# A nanobody interface on a Lentzea DUF3024 protein

The binder, a nanobody, covered a face of strands and adjoining loops on a DUF3024 domain-containing protein from Lentzea. The surface mixed charged, polar and aromatic side chains.

Target sequence: MPVPDTHLRQIVRWCEGKVPERVRHQVRVEHAVRGSNVTILERRAPWNEEFGPEWTRQAIAQLRFDGTSWWLYWPDRNTRWHLFEDARAPAVSPGPLLDVIDDPRSPFWG

Starting binder: QVQLVESGGGSVQPGGSLRLSCVVSGYTLRINIMGWFRQVPGKGLEWVSGIETFFGTTYYADSVKGRFTISQDNAKNTVYLQMNSLKPEDTAMYYCAAEAHRFLYVPSDIYWGKGTQVTVSS

Folding the sequences together gives this model.
Amino acid sequence: MPVPDTHLRQIVRWCEGKVPERVRHQVRVEHAVRGSNVTILERRAPWNEEFGPEWTRQAIAQLRFDGTSWWLYWPDRNTRWHLFEDARAPAVSPGPLLDVIDDPRSPFWG
Amino acid sequence: QVQLVESGGGSVQPGGSLRLSCVVSGYTLRINIMGWFRQVPGKGLEWVSGIETFFGTTYYADSVKGRFTISQDNAKNTVYLQMNSLKPEDTAMYYCAAEAHRFLYVPSDIYWGKGTQVTVSS
Repeated sequence: MPVPDTHLRQIVRWCEGKVPERVRHQVRVEHAVRGSNVTILERRAPWNEEFGPEWTRQAIAQLRFDGTSWWLYWPDRNTRWHLFEDARAPAVSPGPLLDVIDDPRSPFWG
Repeated sequence: QVQLVESGGGSVQPGGSLRLSCVVSGYTLRINIMGWFRQVPGKGLEWVSGIETFFGTTYYADSVKGRFTISQDNAKNTVYLQMNSLKPEDTAMYYCAAEAHRFLYVPSDIYWGKGTQVTVSS
């Protein structure tokens, strides 16, 4: 199921807006698309040169499109994905789910 | 607060093996990467090995490749360093370090353990 272009652009803009310019040399938020799934990633600059030039990767959340609606998944510490069950999910567009990720009471805040 | 506690050090003859553990305790930190450094008295810190905690990518200094293996148990916030084929030059104080942050989208801090001694001698 291809994701709608307008929805993908909304997710991209949200990612680009997460980290202020002054700290983008240390932290960035990026996305990765695989099929109908869009994974939100946090990248961090290596704190030691021996870790190499590549920034580290941690998954924050995954948005899954089923052809009609968007669903939100969160990763546990064992890297298993869990469906987020909330009145805001599923949604016809990514916006409400992106707002969930920013909610301090959600599992995405740690 | 956040503490890293190393264990598993000791004395061993050349060719022997030891397994170090590092447990992160304290609070709700998101750990991005953990690793091991070592120091011989009078020398600077030398990086030994590291692991990215979410995807499990491992890194090794050339001097330990093939002999040391880093691994993790994320449910226990624990990292292990299996050290095989130990040599006298591996003698050092071994420190665990973690890059961690409290909140999404903010810079990380580096946290250090107090170290555990490894001595390899005939």

Every structure and effect reported here was computed rather than measured. Numbering is sequential along each chain, not by an antibody scheme.

At the start, the binder's CDR3 reached target E42, R44 and W109, CDR1 and CDR2 met the strand containing target T56 to A59, and the framework lay against target W47, N48, E50 and F51. Each design applied edits to the best binder so far, called the incumbent.

## CDR3 beside target R44 and K18

Design 1 combined Y59->H and F103->G, and its affinity probably rose above that of the starting binder. Binder Y59 had only grazed target F51, and histidine made no lasting contact. Binder F103 had rested on target W109, whereas G103 formed a backbone hydrogen bond to target R44. Glycine may have let the loop settle closer, although neither edit was tested alone. Both were carried forward.

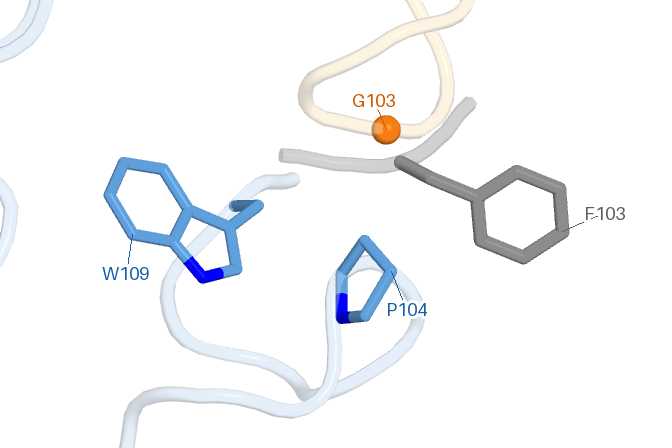
F103->G near target P104 and W109, with the old side chain gray, the new one orange and target residues blue. In every panel, a dashed line is a polar contact in that particular model; the text follows the consensus of the predictions, so the two can differ.

In silico, E99->K with Y105->L (design 2) lowered affinity. Binder K99 added hydrogen bonds to the backbone of target A45 and P46, where glutamate had made little contact. Binder L105 lay against target V19 and P20 but lacked the tyrosine's hydrogen bond to the backbone of target K18. The new bonds did not amount to a net benefit, and the incumbent stayed.

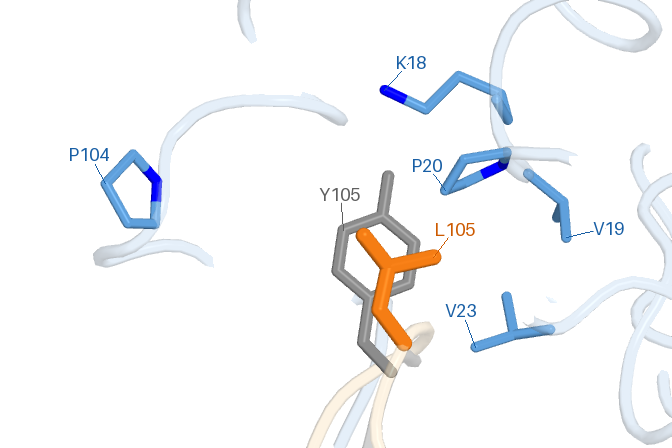
Y105->L beside target K18, V19, P20, V23 and P104.

## CDR1 and CDR2 along the strand at target Q58

Design 3, bearing I33->L, E52->F and L104->V, was predicted to underperform the incumbent by a wide margin. It could not be placed reliably on the target. Binder I33 had made no regular contact, but E52 had bonded to the backbone of target R57, and L104 had nestled among target K18, V29, E42 and W109. A phenylalanine side chain cannot make that bond, and valine has less reach, so either loss could have contributed.

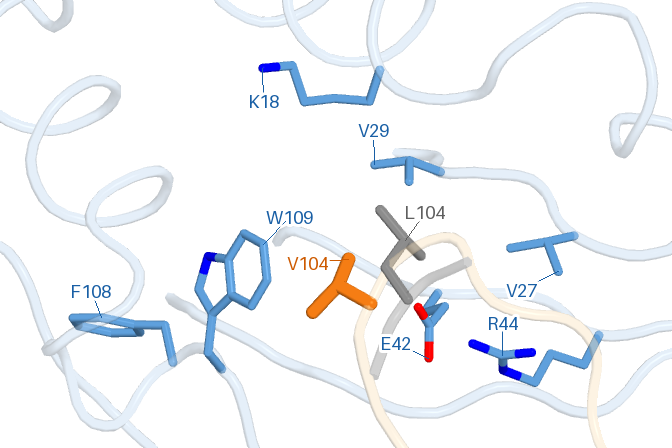
L104->V among target K18, V29, E42, R44 and W109.

F54->N with E99->Y (design 4) probably made a much worse binder. Its position on the target was uncertain. Binder F54 had covered target Q58, A59, P75 and T79, while E99 had only brushed target A45 and W47. A small polar amide seemed a poor substitute for that broad ring, though the tyrosine could also have interfered.

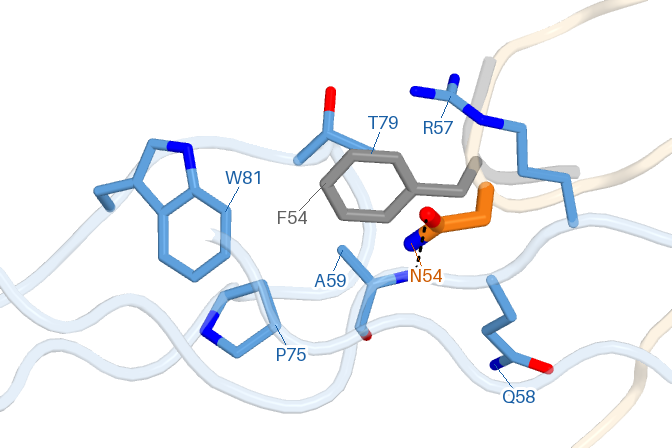
F54->N near target Q58, A59, P75, T79 and W81.

Given R30->H, F54->Y and H101->Q (design 5), modelled binding dropped sharply. Binder Y54 kept the phenylalanine's neighbors. However, H30 lost the salt bridge that arginine made to target E42 in the incumbent, and Q101 touched target R44 without the histidine's hydrogen bond. These polar losses offered a plausible explanation.

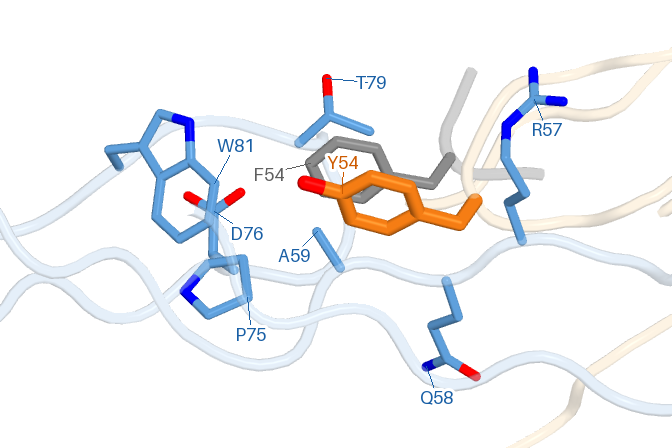
F54->Y against target Q58, A59, P75 and T79.

The affinity of design 6, with N32->H, H59->Y and G103->L, probably sank far below the incumbent's. No dependable binding arrangement emerged. Binder N32 had hydrogen-bonded to target T56 and Q58, G103 had bonded through its backbone to target R44, and H59 had lacked a consistent partner. Tyrosine at 59 merely restored the starting residue, so added bulk at 32 or 103 seemed the likelier cause.

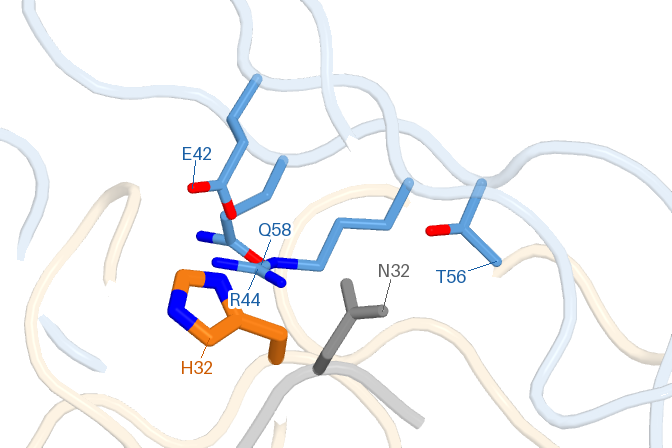
N32->H near target E42, R44, T56 and Q58.

In silico, T28->S, R30->S and S108->K (design 7) greatly lowered affinity. Binder position 28 stayed peripheral, while S30 gave up the salt bridge to target E42 and binder N32 lost hold of target T56. Binder K108 reached the backbone of target A45 and the ring of target W47. It also put a positive charge where serine had skirted target R44, which may have been unfavorable.

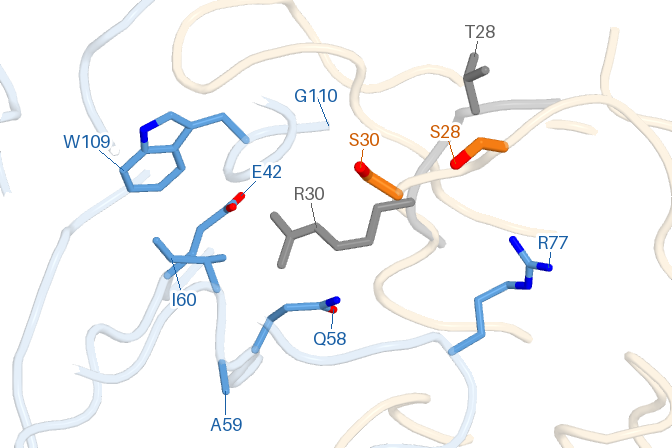
R30->S and T28->S near target E42, Q58, R77 and G110.

Design 8, carrying I33->P, G103->K and S108->D, was expected to perform far below the incumbent. The edited residues themselves did not explain this: binder P33 gained contact with target F51 and T56, K103 kept the backbone bond to target R44, and D108 formed a salt bridge with that arginine. Binder N32 again lost target T56, however, possibly because the adjacent proline reshaped CDR1.

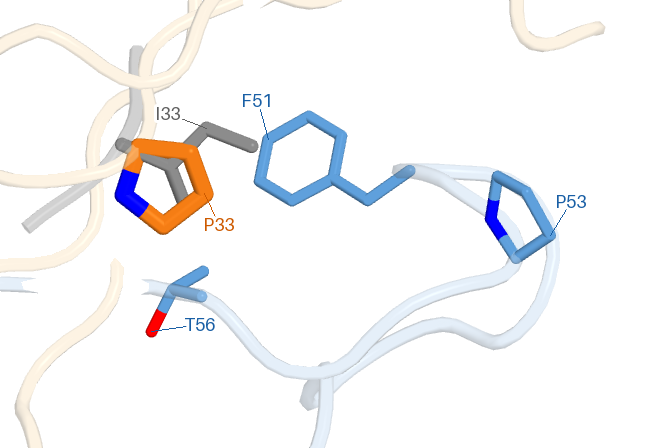
I33->P beside target F51, P53 and T56.

## CDR3 near target V23

L29->I with V106->P (design 9) probably made a better binder. Binder position 29 had no persistent target contact with either side chain. V106 had only skimmed target R44, whereas P106 sat against target V23 and Q26. Proline restricts the backbone and may have held CDR3 in a suitable shape, though its effect was not isolated. Both edits entered the incumbent.

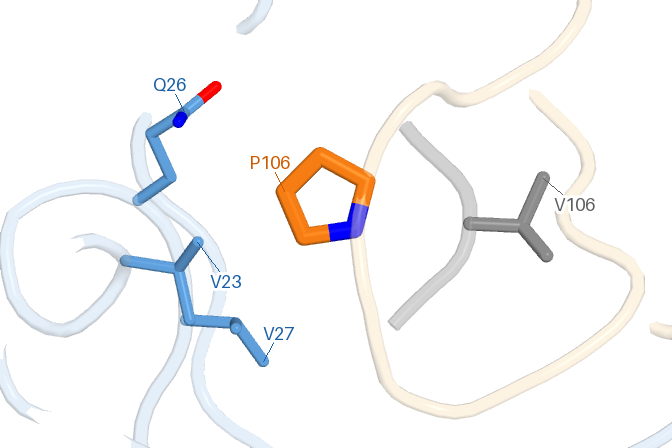
V106->P beside target V23, Q26 and V27.

## The strand face and the patch around target W109

With F55->G and R102->W (design 10), predicted binding fell steeply. The model found no trustworthy placement. Binder F55 had spanned target L41, R57, Q58 and A59, a surface glycine has no side chain to cover. Binder R102 had been marginal at target W109, but a bulky tryptophan there might also have disturbed CDR3.

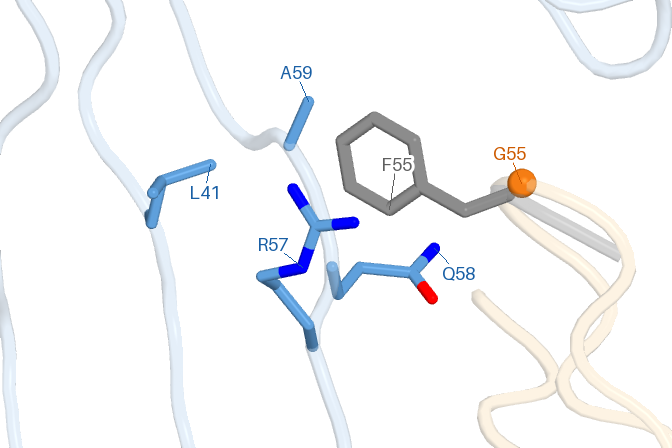
F55->G, with the variant laid onto the earlier design's pose, near target L41, R57, Q58 and A59.

The affinity of the N32->E, T53->G variant (design 11) probably fell well below the incumbent's. Its docking was likewise unresolved. Binder N32 had hydrogen-bonded to target T56, and T53 had lightly touched target Q58 and T79. Glutamate is longer, charged and unable to donate a side-chain hydrogen bond, while glycine could have loosened CDR2.

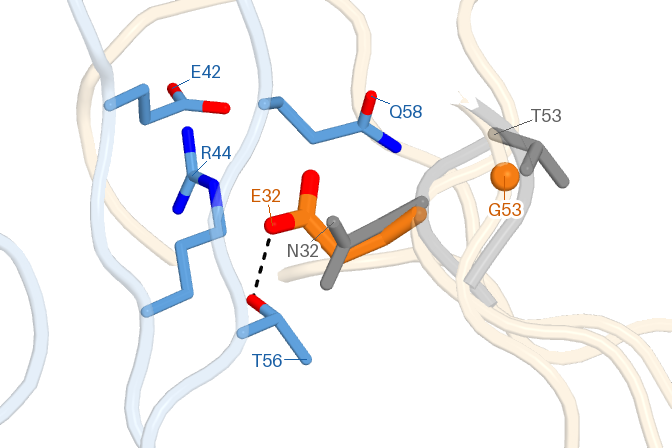
N32->E and T53->G near target E42, R44, T56 and Q58.

In silico, F55->Y with L104->Y (design 12) reduced affinity substantially. Of the phenylalanine's partners, binder Y55 kept only target R57. Binder Y104 still met target K18, V29 and W109, but lost V19, E42 and the backbone bond to R44. Both sites appeared to fit their nonpolar residues too closely to accept tyrosine.

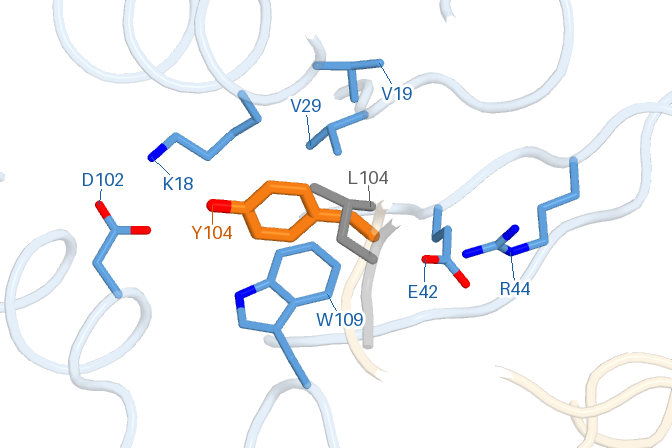
L104->Y among target K18, V19, V29, E42, R44 and W109.

Design 13, bearing F54->W and H101->E, was predicted to perform about like the incumbent. Binder W54 traded target Q58 for R80 and kept the rest of its patch. Binder E101 replaced the histidine's hydrogen bonds to target E42 and R44 with a salt bridge to R44, but sat near the like charge of E42. Gains and losses may have cancelled, and the incumbent was retained.

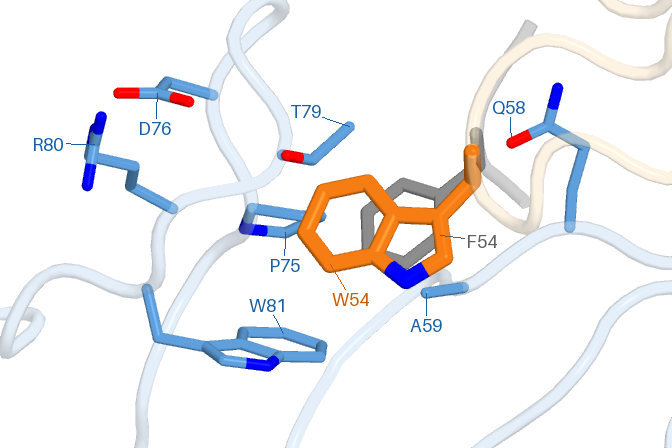
F54->W against target A59, P75, T79, R80 and W81.

R30->K with I33->D (design 14) probably gave a far weaker binder. Binder K30 preserved the hydrogen bond to the backbone of target F108, but moved from target I60 to Q58 and G110. Binder D33, like isoleucine, only grazed target W47 and T56. These modest shifts did not account for so large a drop, though a carboxylate in a formerly nonpolar position may have been costly.

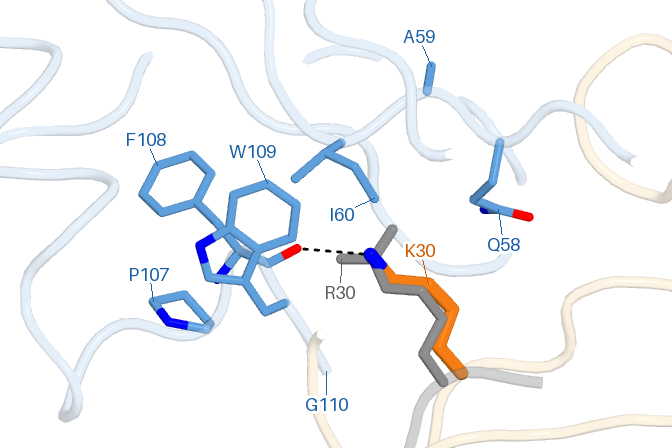
R30->K near target Q58, I60, F108 and G110.

Given F54->Y, H101->Q and Y105->R (design 15), computed binding dropped markedly. Binder Y54 lost target Q58 and W81, and Q101 lacked the hydrogen bonds to target E42 and R44. Binder R105 left target K18 and P20 and made a backbone bond to target R44, while L104 lost its own. Design 5 had shared the edits at 54 and 101, which cast suspicion on that pair without separating them.

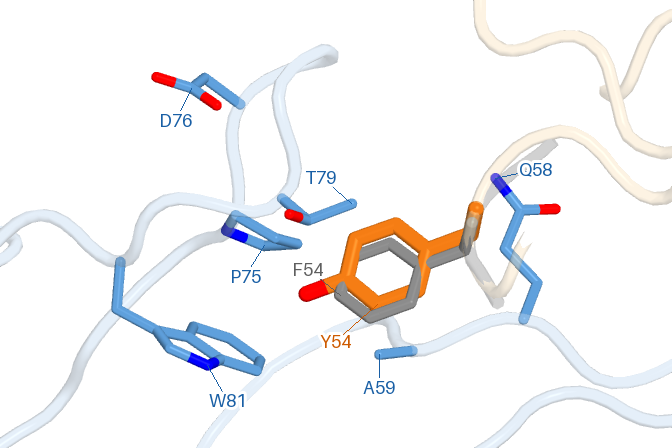
F54->Y near target Q58, A59, P75, T79 and W81.

The affinity of design 16, with R30->F and G103->N, probably ended far below the incumbent's. Binder F30 touched target Q58 but lost I60 and the hydrogen bond to the backbone of F108. Binder N103 kept its bond to target R44, but not the backbone pairing that glycine had made with target W109. Both edits thus removed bonds that may have anchored the loops to the target's C-terminal end.

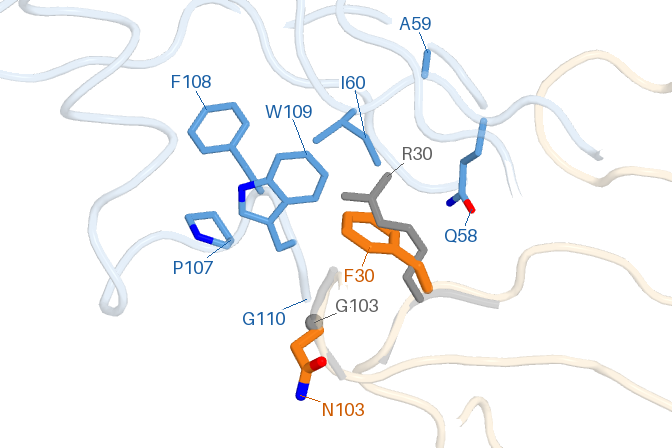
R30->F and G103->N near target Q58, I60, F108 and W109.

## CDR3 between target P20 and W47

In silico, A97->M, Y105->I and S108->D (design 17) raised affinity. Binder M97 reached target W47, which alanine had not held. Binder I105 gave up the bond to the backbone of target K18 but lay against target P20 and V23, and D108 turned serine's glancing contact with target R44 into a salt bridge. Binder N32 lost its bond to target T56, so that bond appeared dispensable here. The salt bridge had also formed in design 8, so it did not guarantee a gain. All three edits were kept.

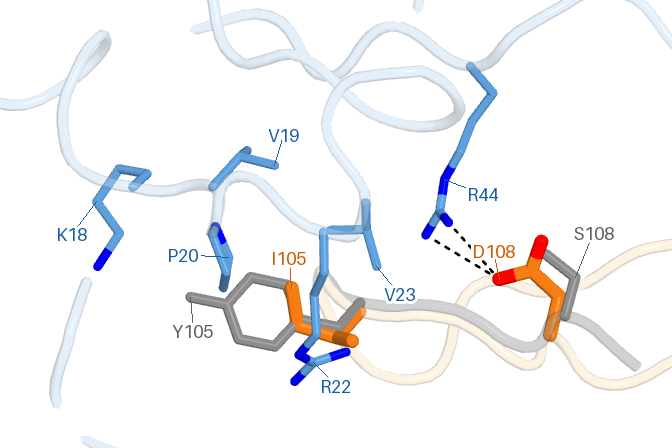
Y105->I and S108->D near target K18, P20, V23 and R44.

## What the target favored

Design 17 was the best overall, with a confidently modelled interface and predicted binding far better than at the start. It carried L29->I, Y59->H, A97->M, F103->G, Y105->I, V106->P and S108->D.

Final binder: QVQLVESGGGSVQPGGSLRLSCVVSGYTIRINIMGWFRQVPGKGLEWVSGIETFFGTTHYADSVKGRFTISQDNAKNTVYLQMNSLKPEDTAMYYCMAEAHRGLIPPDDIYWGKGTQVTVSS

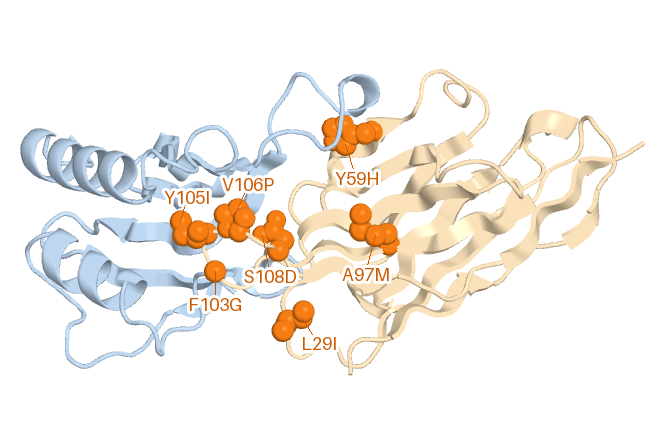
The whole final complex, with the target pale blue, the binder pale orange and side chains that differ from the start as orange spheres.

Because edits came in groups, the preferences at single positions remained inferences. The predictions favored a CDR3 built around target R44, with hydrogen bonds from binder H101 and the backbones of G103 and L104, and an acidic partner at 108. They favored leucine at binder 104 for the patch around target V19, V29 and W109, followed by nonpolar I105 and P106 against target P20 to V27. Target W47 was covered by binder I33, F37, W47, M97 and E99.

Along the target's strands, the predictions favored phenylalanine at binder 54 and 55, although tryptophan at 54 appeared tolerable alongside E101. They also favored keeping binder R30 and E52 for their bonds to the target backbone, and N32 for its bond to target Q58.

The changes to avoid, each seen only in designs predicted to be much weaker, were replacing binder R30, N32 or I33, restoring a side chain at 103, resizing L104, putting small residues or tyrosine at 54 or 55, and introducing glutamine at 101 or lysine at 108.